# Nanobody replacements on the surface of a sulfiredoxin

The nanobody covered a patch of sulfiredoxin from Sarcoptiformes where several strands meet a short helix. Aliphatic and aromatic side chains lay there beside a lysine, an asparagine and accessible backbone groups.

Target sequence: MSSDKLTSIHTAQIDEIHDVPLIVIRRPIPPVLDEVKVKSLMETYKTNPNQIPPIDVMWIKGSEGGNYYYSFGGCHRFEAVKRLKMEKIKCKLFQTSADDLLFYLGTKPDLK

Starting nanobody: QVQLVESGGGVVQPGRSLRLSCAASGSFSYVIEMGWYRQAPGKQRELVASINNIPPETNYADSVKGRFTISRDNSKNTMYLQMNSLKPEDTAVYYCYAEDYIYSAGGPAEQYDYWGQGTQVTVSS

Every structure and verdict here came from computation, and no affinity was measured. Residues are numbered sequentially along each chain, without an antibody numbering scheme. All replacements were in the binder, and each candidate was compared with the parent sequence, the best design up to that point.

## 1. E99Y+Y101L

E99Y+Y101L came out behind in the prediction. In the binder's CDR3, Glu99 had hydrogen-bonded to target Asn67 and its backbone, and Tyr101 also bonded to that backbone. Tyr99 only grazed the area, while Leu101 kept just the packing on target Val24. New contacts elsewhere, including a salt bridge to target Arg26, apparently could not compensate.

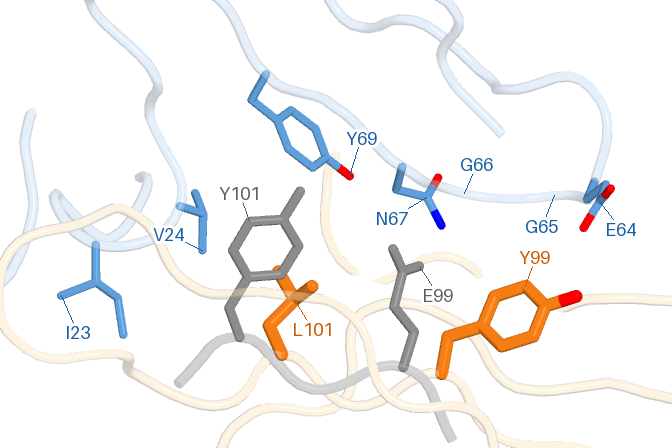
Y101L and E99Y near target Val24, Gly66 and Asn67, with old side chains gray, new ones orange and target residues blue. Throughout, dashed lines are the polar contacts of just the one model drawn; some don't hold up in repeat predictions, and the text doesn't count them.

## 2. Y30H+E33D+N52R+E99P

The model rated Y30H+E33D+N52R+E99P far less likely to bind and found no reliable pose. Binder Tyr30 had rested on target Pro21, and Glu33 had paired with target Lys61. Binder Glu33, Asn52 and Glu99 had all hydrogen-bonded to target Asn67, so changing them together may have dismantled that network.

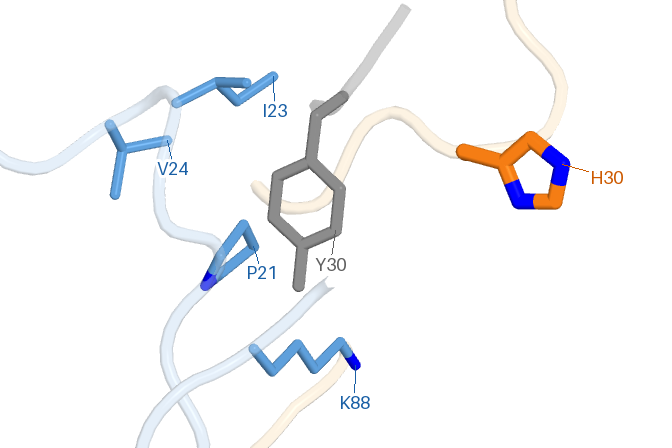
Y30H near target Pro21, Ile23 and Val24, with the variant laid onto the earlier pose.

## 3. N52Q+Y101W

N52Q+Y101W was predicted to be severely damaging, and its placement was uncertain. Both original residues had hydrogen-bonded to target Asn67. Glutamine adds length and tryptophan lacks tyrosine's hydroxyl, so either could have spoiled the geometry.

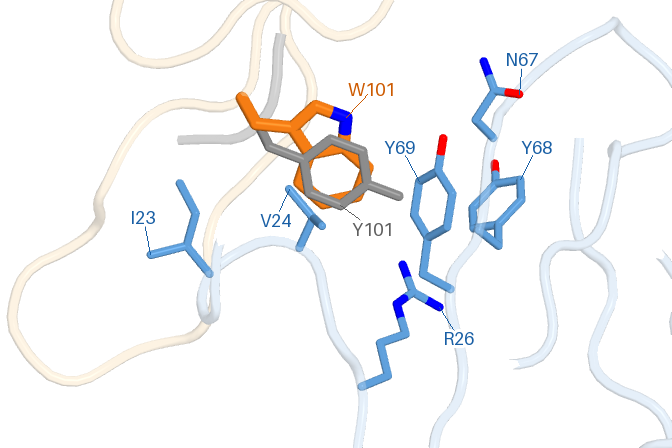
Y101W beside target Val24, Asn67 and Tyr69.

## 4. E57L+A105S

With E57L+A105S, the nanobody was more likely to bind, by the model. In CDR2, Glu57 had only brushed target Trp59, whereas Leu57 packed against it. A nonpolar side chain plausibly suited the indole ring better than a carboxylate. Binder position 105 made no lasting contact either way, which points to leucine without proving its role. Both replacements entered the parent sequence.

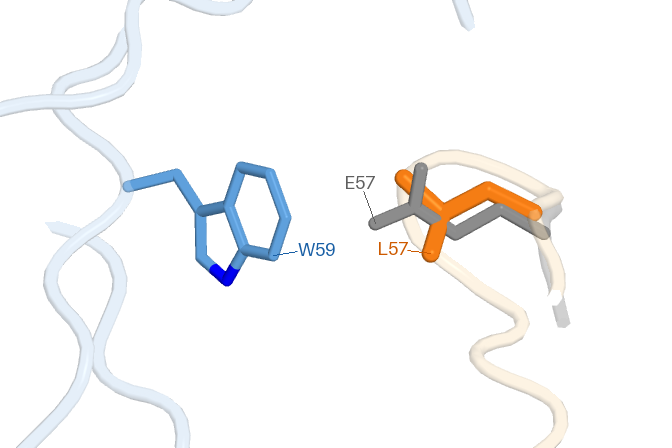
E57L next to target Trp59.

## 5. E33Q+Y101N

E33Q+Y101N was expected to reduce affinity. Neutral Gln33 in CDR1 lost the salt bridge to target Lys61 and the hydrogen bond to target Asn67. Binder Asn101 still touched target Val24 but bonded to the backbone of target Ile23 in place of Asn67. Either shift could have contributed.

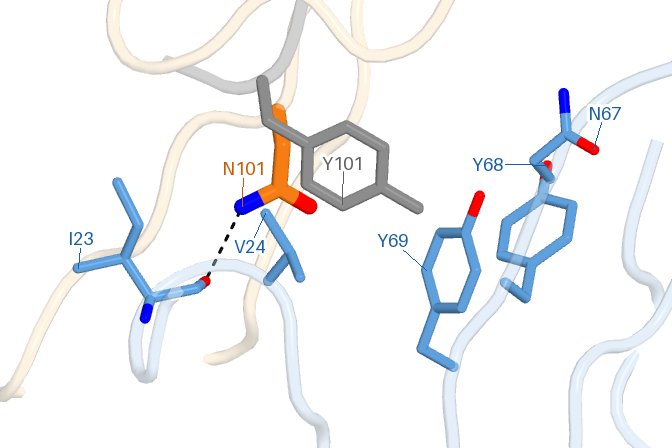
Y101N among target Ile23, Val24 and Asn67.

## 6. I54T+Y103F

I54T+Y103F fell far behind in the prediction, with no dependable pose. Binder Ile54 had nestled against target Val20, Pro21 and Tyr69, with a backbone hydrogen bond to Tyr69. Smaller, polar threonine probably suited this hydrophobic spot poorly, although binder position 103, which had leaned on target Ile23, changed too.

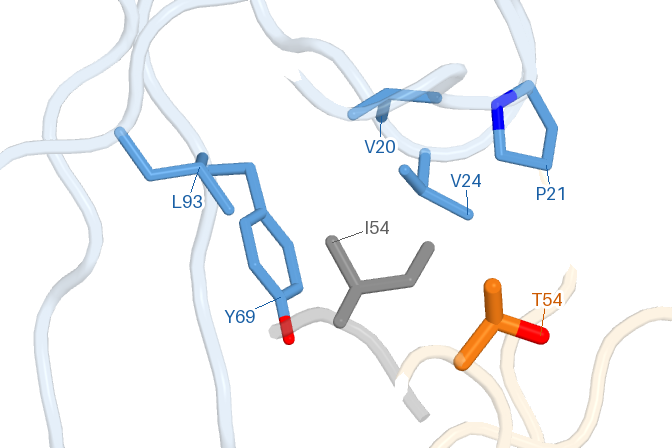
I54T near target Val20, Pro21 and Tyr69, with the variant superposed on the earlier pose.

## 7. I54Y+P55R+Y101L+Y103R

A large loss of affinity was predicted for I54Y+P55R+Y101L+Y103R, which the model could not place with confidence. Binder Pro55 had fitted against target His18, Trp59 and Leu93, beside Ile54. Bulk and charge may have crowded this largely nonpolar surface, but the two CDR3 replacements also altered contact residues.

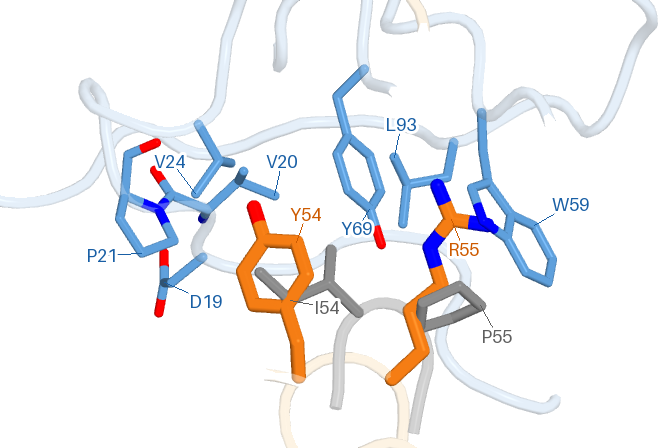
I54Y and P55R near target Val20, Trp59, Tyr69 and Leu93, with the variant overlaid on the earlier pose.

## 8. L57I+Y101H

L57I+Y101H left the nanobody less likely to bind, by the model. Binder Ile57 still packed on target Trp59. His101 lay against target Val24 and Tyr69 but lacked tyrosine's hydrogen bond to the target Asn67 backbone. That loss, perhaps due to histidine's shorter reach, was the clearest difference.

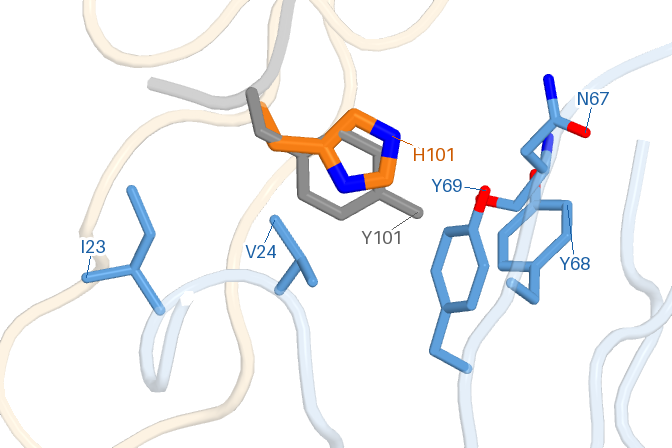
Y101H beside target Val24, Asn67 and Tyr69.

## 9. P108R+A109G

P108R+A109G was predicted to be tolerated, with no gain. Binder Pro108 had packed on target Arg26, where Arg108 now brought like charges together. Gly109 gave up alanine's packing and backbone hydrogen bond with target Ile23. The contacts looked poorer and did not explain the even result. The parent sequence stayed.

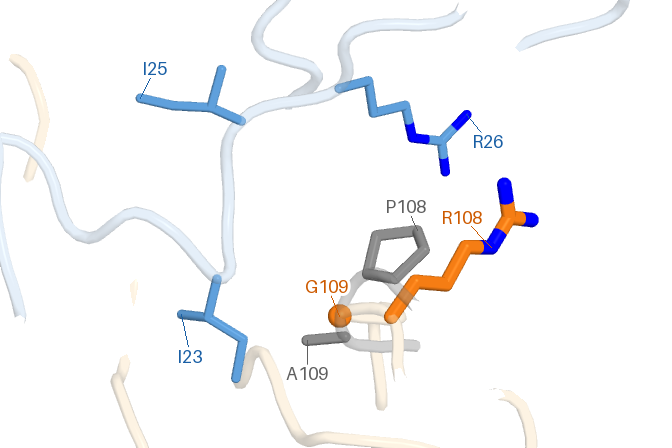
A109G and P108R near target Ile23 and Arg26.

## 10. Y30L+A109M

The prediction put Y30L+A109M far behind, in a different pose. Binder Tyr30 and Ala109 had sat on target Pro21 and Ile23. Now Leu30 met target Phe103 and Tyr104, and Met109 met target Ile29. Losing the ring or enlarging alanine may have unsettled the original fit.

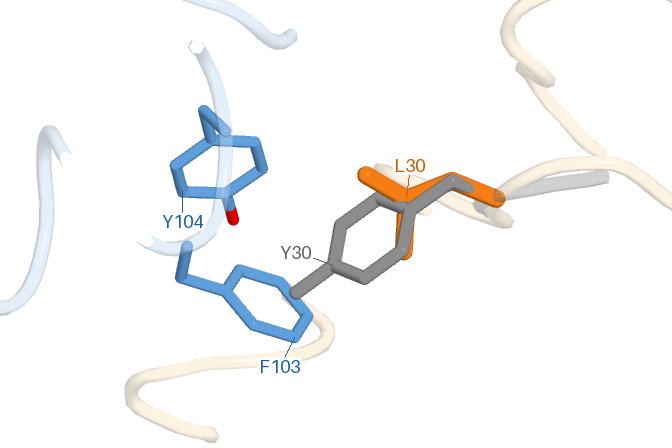
Y30L near target Phe103 and Tyr104, with the old binder laid onto the new pose.

## 11. I32V+Y103L

I32V+Y103L was expected to enhance affinity. In CDR1, Val32 kept isoleucine's contact with target Tyr69 but no longer touched target Asn67. Binder Leu103 packed on target Ile23 as tyrosine had, so a ring appeared unnecessary there. The contacts offered no clear reason for the gain. Both replacements were carried forward.

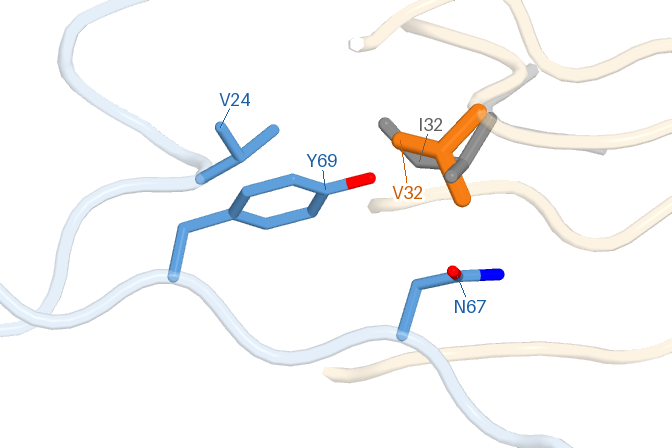
I32V beside target Val24, Asn67 and Tyr69.

## 12. S29D+M34V+D100R+I102Q

S29D+M34V+D100R+I102Q came out ahead in the prediction. Binder position 29 lost a faint contact with target Ile23, Gln102 gained one, and positions 34 and 100 stayed off the target. However, unchanged binder Tyr30 gained packing on target Ile23 and Glu87, plus a hydrogen bond to Glu87. The benefit may therefore have been indirect, through loop positioning. All four joined the parent sequence.

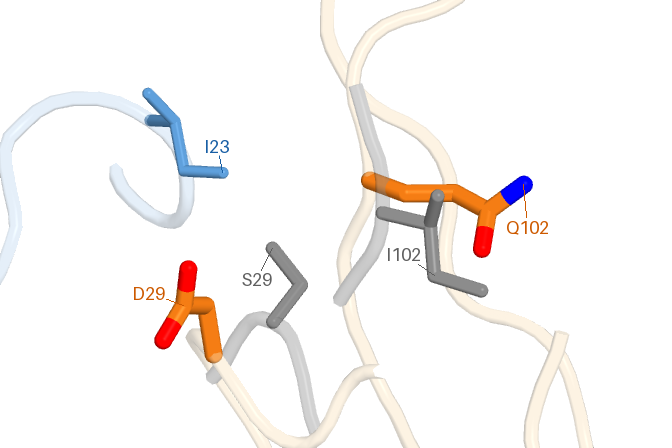
S29D and I102Q near target Ile23.

## 13. F28L+E110H

F28L+E110H made little difference to predicted binding. Neither binder position held a stable contact before or after, which fits the outcome, although binder Val32 slipped off target Tyr69. The pair was not kept.

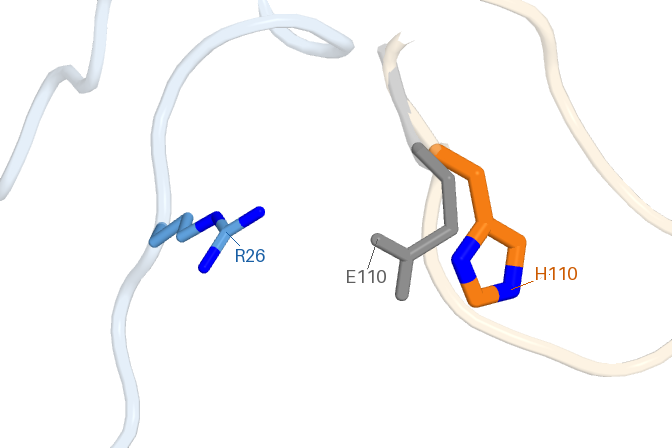
E110H in the vicinity of target Arg26.

## 14. S104N+E110H

S104N+E110H finished level with the parent sequence in the prediction and was set aside. Neither CDR3 position engaged the target consistently with its old or new side chain, so there was probably little to gain or lose.

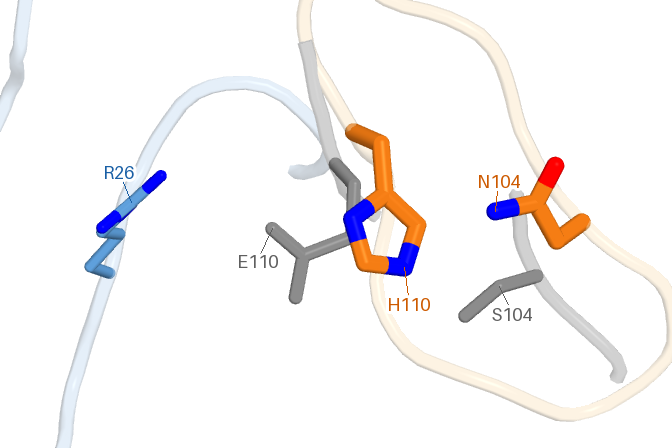
E110H and S104N, shown with target Arg26.

## 15. L57Y+E99D

L57Y+E99D was expected to reduce affinity sharply. Binder Tyr57 still packed on target Trp59. Asp99 kept a hydrogen bond to target Asn67 but lost the bond to its backbone and the packing on target Gly66 and Asn67. Aspartate has glutamate's charge and one carbon less, suggesting that reach mattered, though Tyr57 may share the blame.

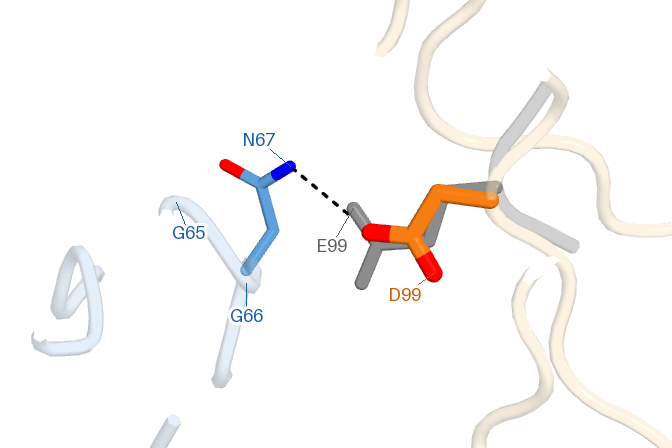
E99D beside target Gly65, Gly66 and Asn67.

## 16. D29R+E99Q

The model judged D29R+E99Q about as likely to bind as the parent sequence, which was retained. Binder Gln99, matching glutamate's length, hydrogen-bonded to target Asn67 and the backbone of target Gly65 and Asn67. Binder Arg29, where aspartate had made no contact, formed a salt bridge with target Glu87, while binder Tyr30 lost its hydrogen bond there. These exchanges may have balanced out.

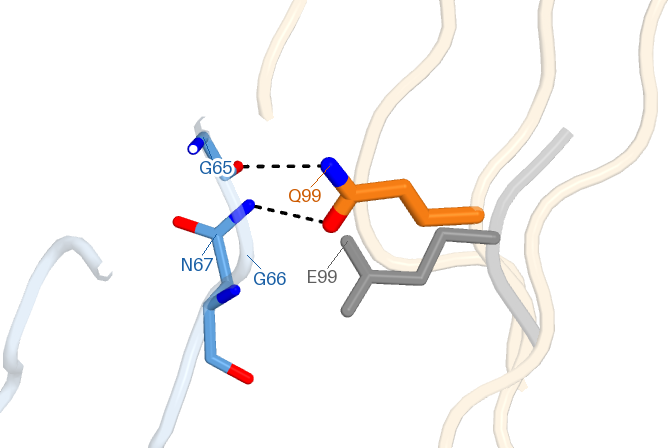
E99Q beside target Gly65, Gly66 and Asn67.

## 17. Y30F+V32L+I54V+Y101S

Y30F+V32L+I54V+Y101S was predicted to be highly damaging. Binder Phe30, lacking a hydroxyl, lost target Glu87, and Leu32 moved from target Tyr69 to Val24. Binder Val54 no longer reached target Pro21, while Ser101 lost tyrosine's packing and its bond to the target Asn67 backbone. The losses probably accumulated.

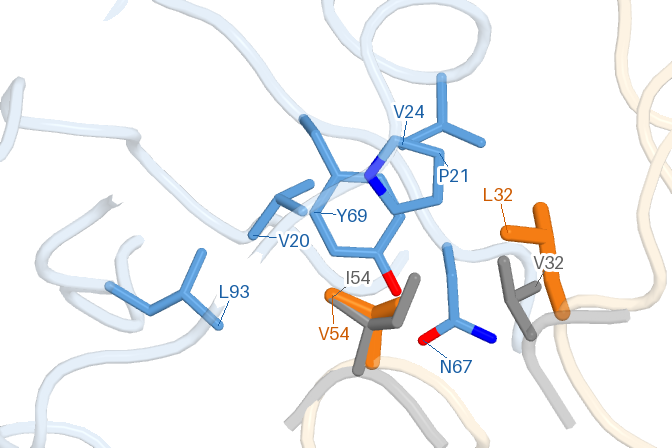
I54V and V32L among target Val20, Pro21, Val24 and Tyr69.

## What this target wants from a binder

The best design was candidate 12, carrying S29D+I32V+M34V+E57L+D100R+I102Q+Y103L+A105S. It came out far ahead of the starting nanobody in the prediction, with a confidently modelled interface.

Final nanobody: QVQLVESGGGVVQPGRSLRLSCAASGSFDYVVEVGWYRQAPGKQRELVASINNIPPLTNYADSVKGRFTISRDNSKNTMYLQMNSLKPEDTAVYYCYAERYQLSSGGPAEQYDYWGQGTQVTVSS

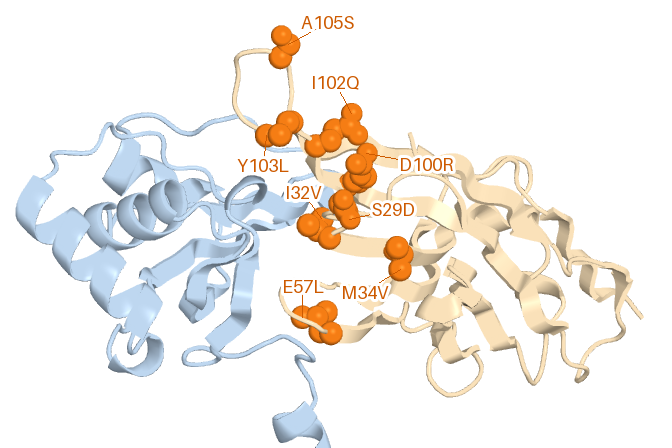
The final complex, with the target pale blue, the binder pale orange and side chains that differ from the start as orange spheres.

Because replacements came in groups, preferences at single positions remain inferences. The predictions favored a hydrogen-bond network around target Asn67, supplied by binder Glu33, Asn52, Glu99 and Tyr101, with Glu33 also pairing with target Lys61. Position 99 seemed to need a polar side chain of glutamate's length, with glutamine a possible alternative. Every candidate that replaced Tyr101 fell behind.

On the nonpolar surface, the predictions favored binder Ile54 against target Val20, Pro21 and Tyr69, Pro55 against target His18, Trp59 and Leu93, and Leu57 on target Trp59. They also favored compact Val32 beside target Tyr69 and Tyr30, whose ring and hydroxyl spanned target Pro21, Ile23 and Glu87. Binder positions 28, 104, 108 and 110 appeared permissive.

The changes to avoid, by these predictions, were shortening position 99, neutralizing Glu33, giving up Tyr30 or Tyr101, and putting polar or bulky side chains at positions 54 and 55.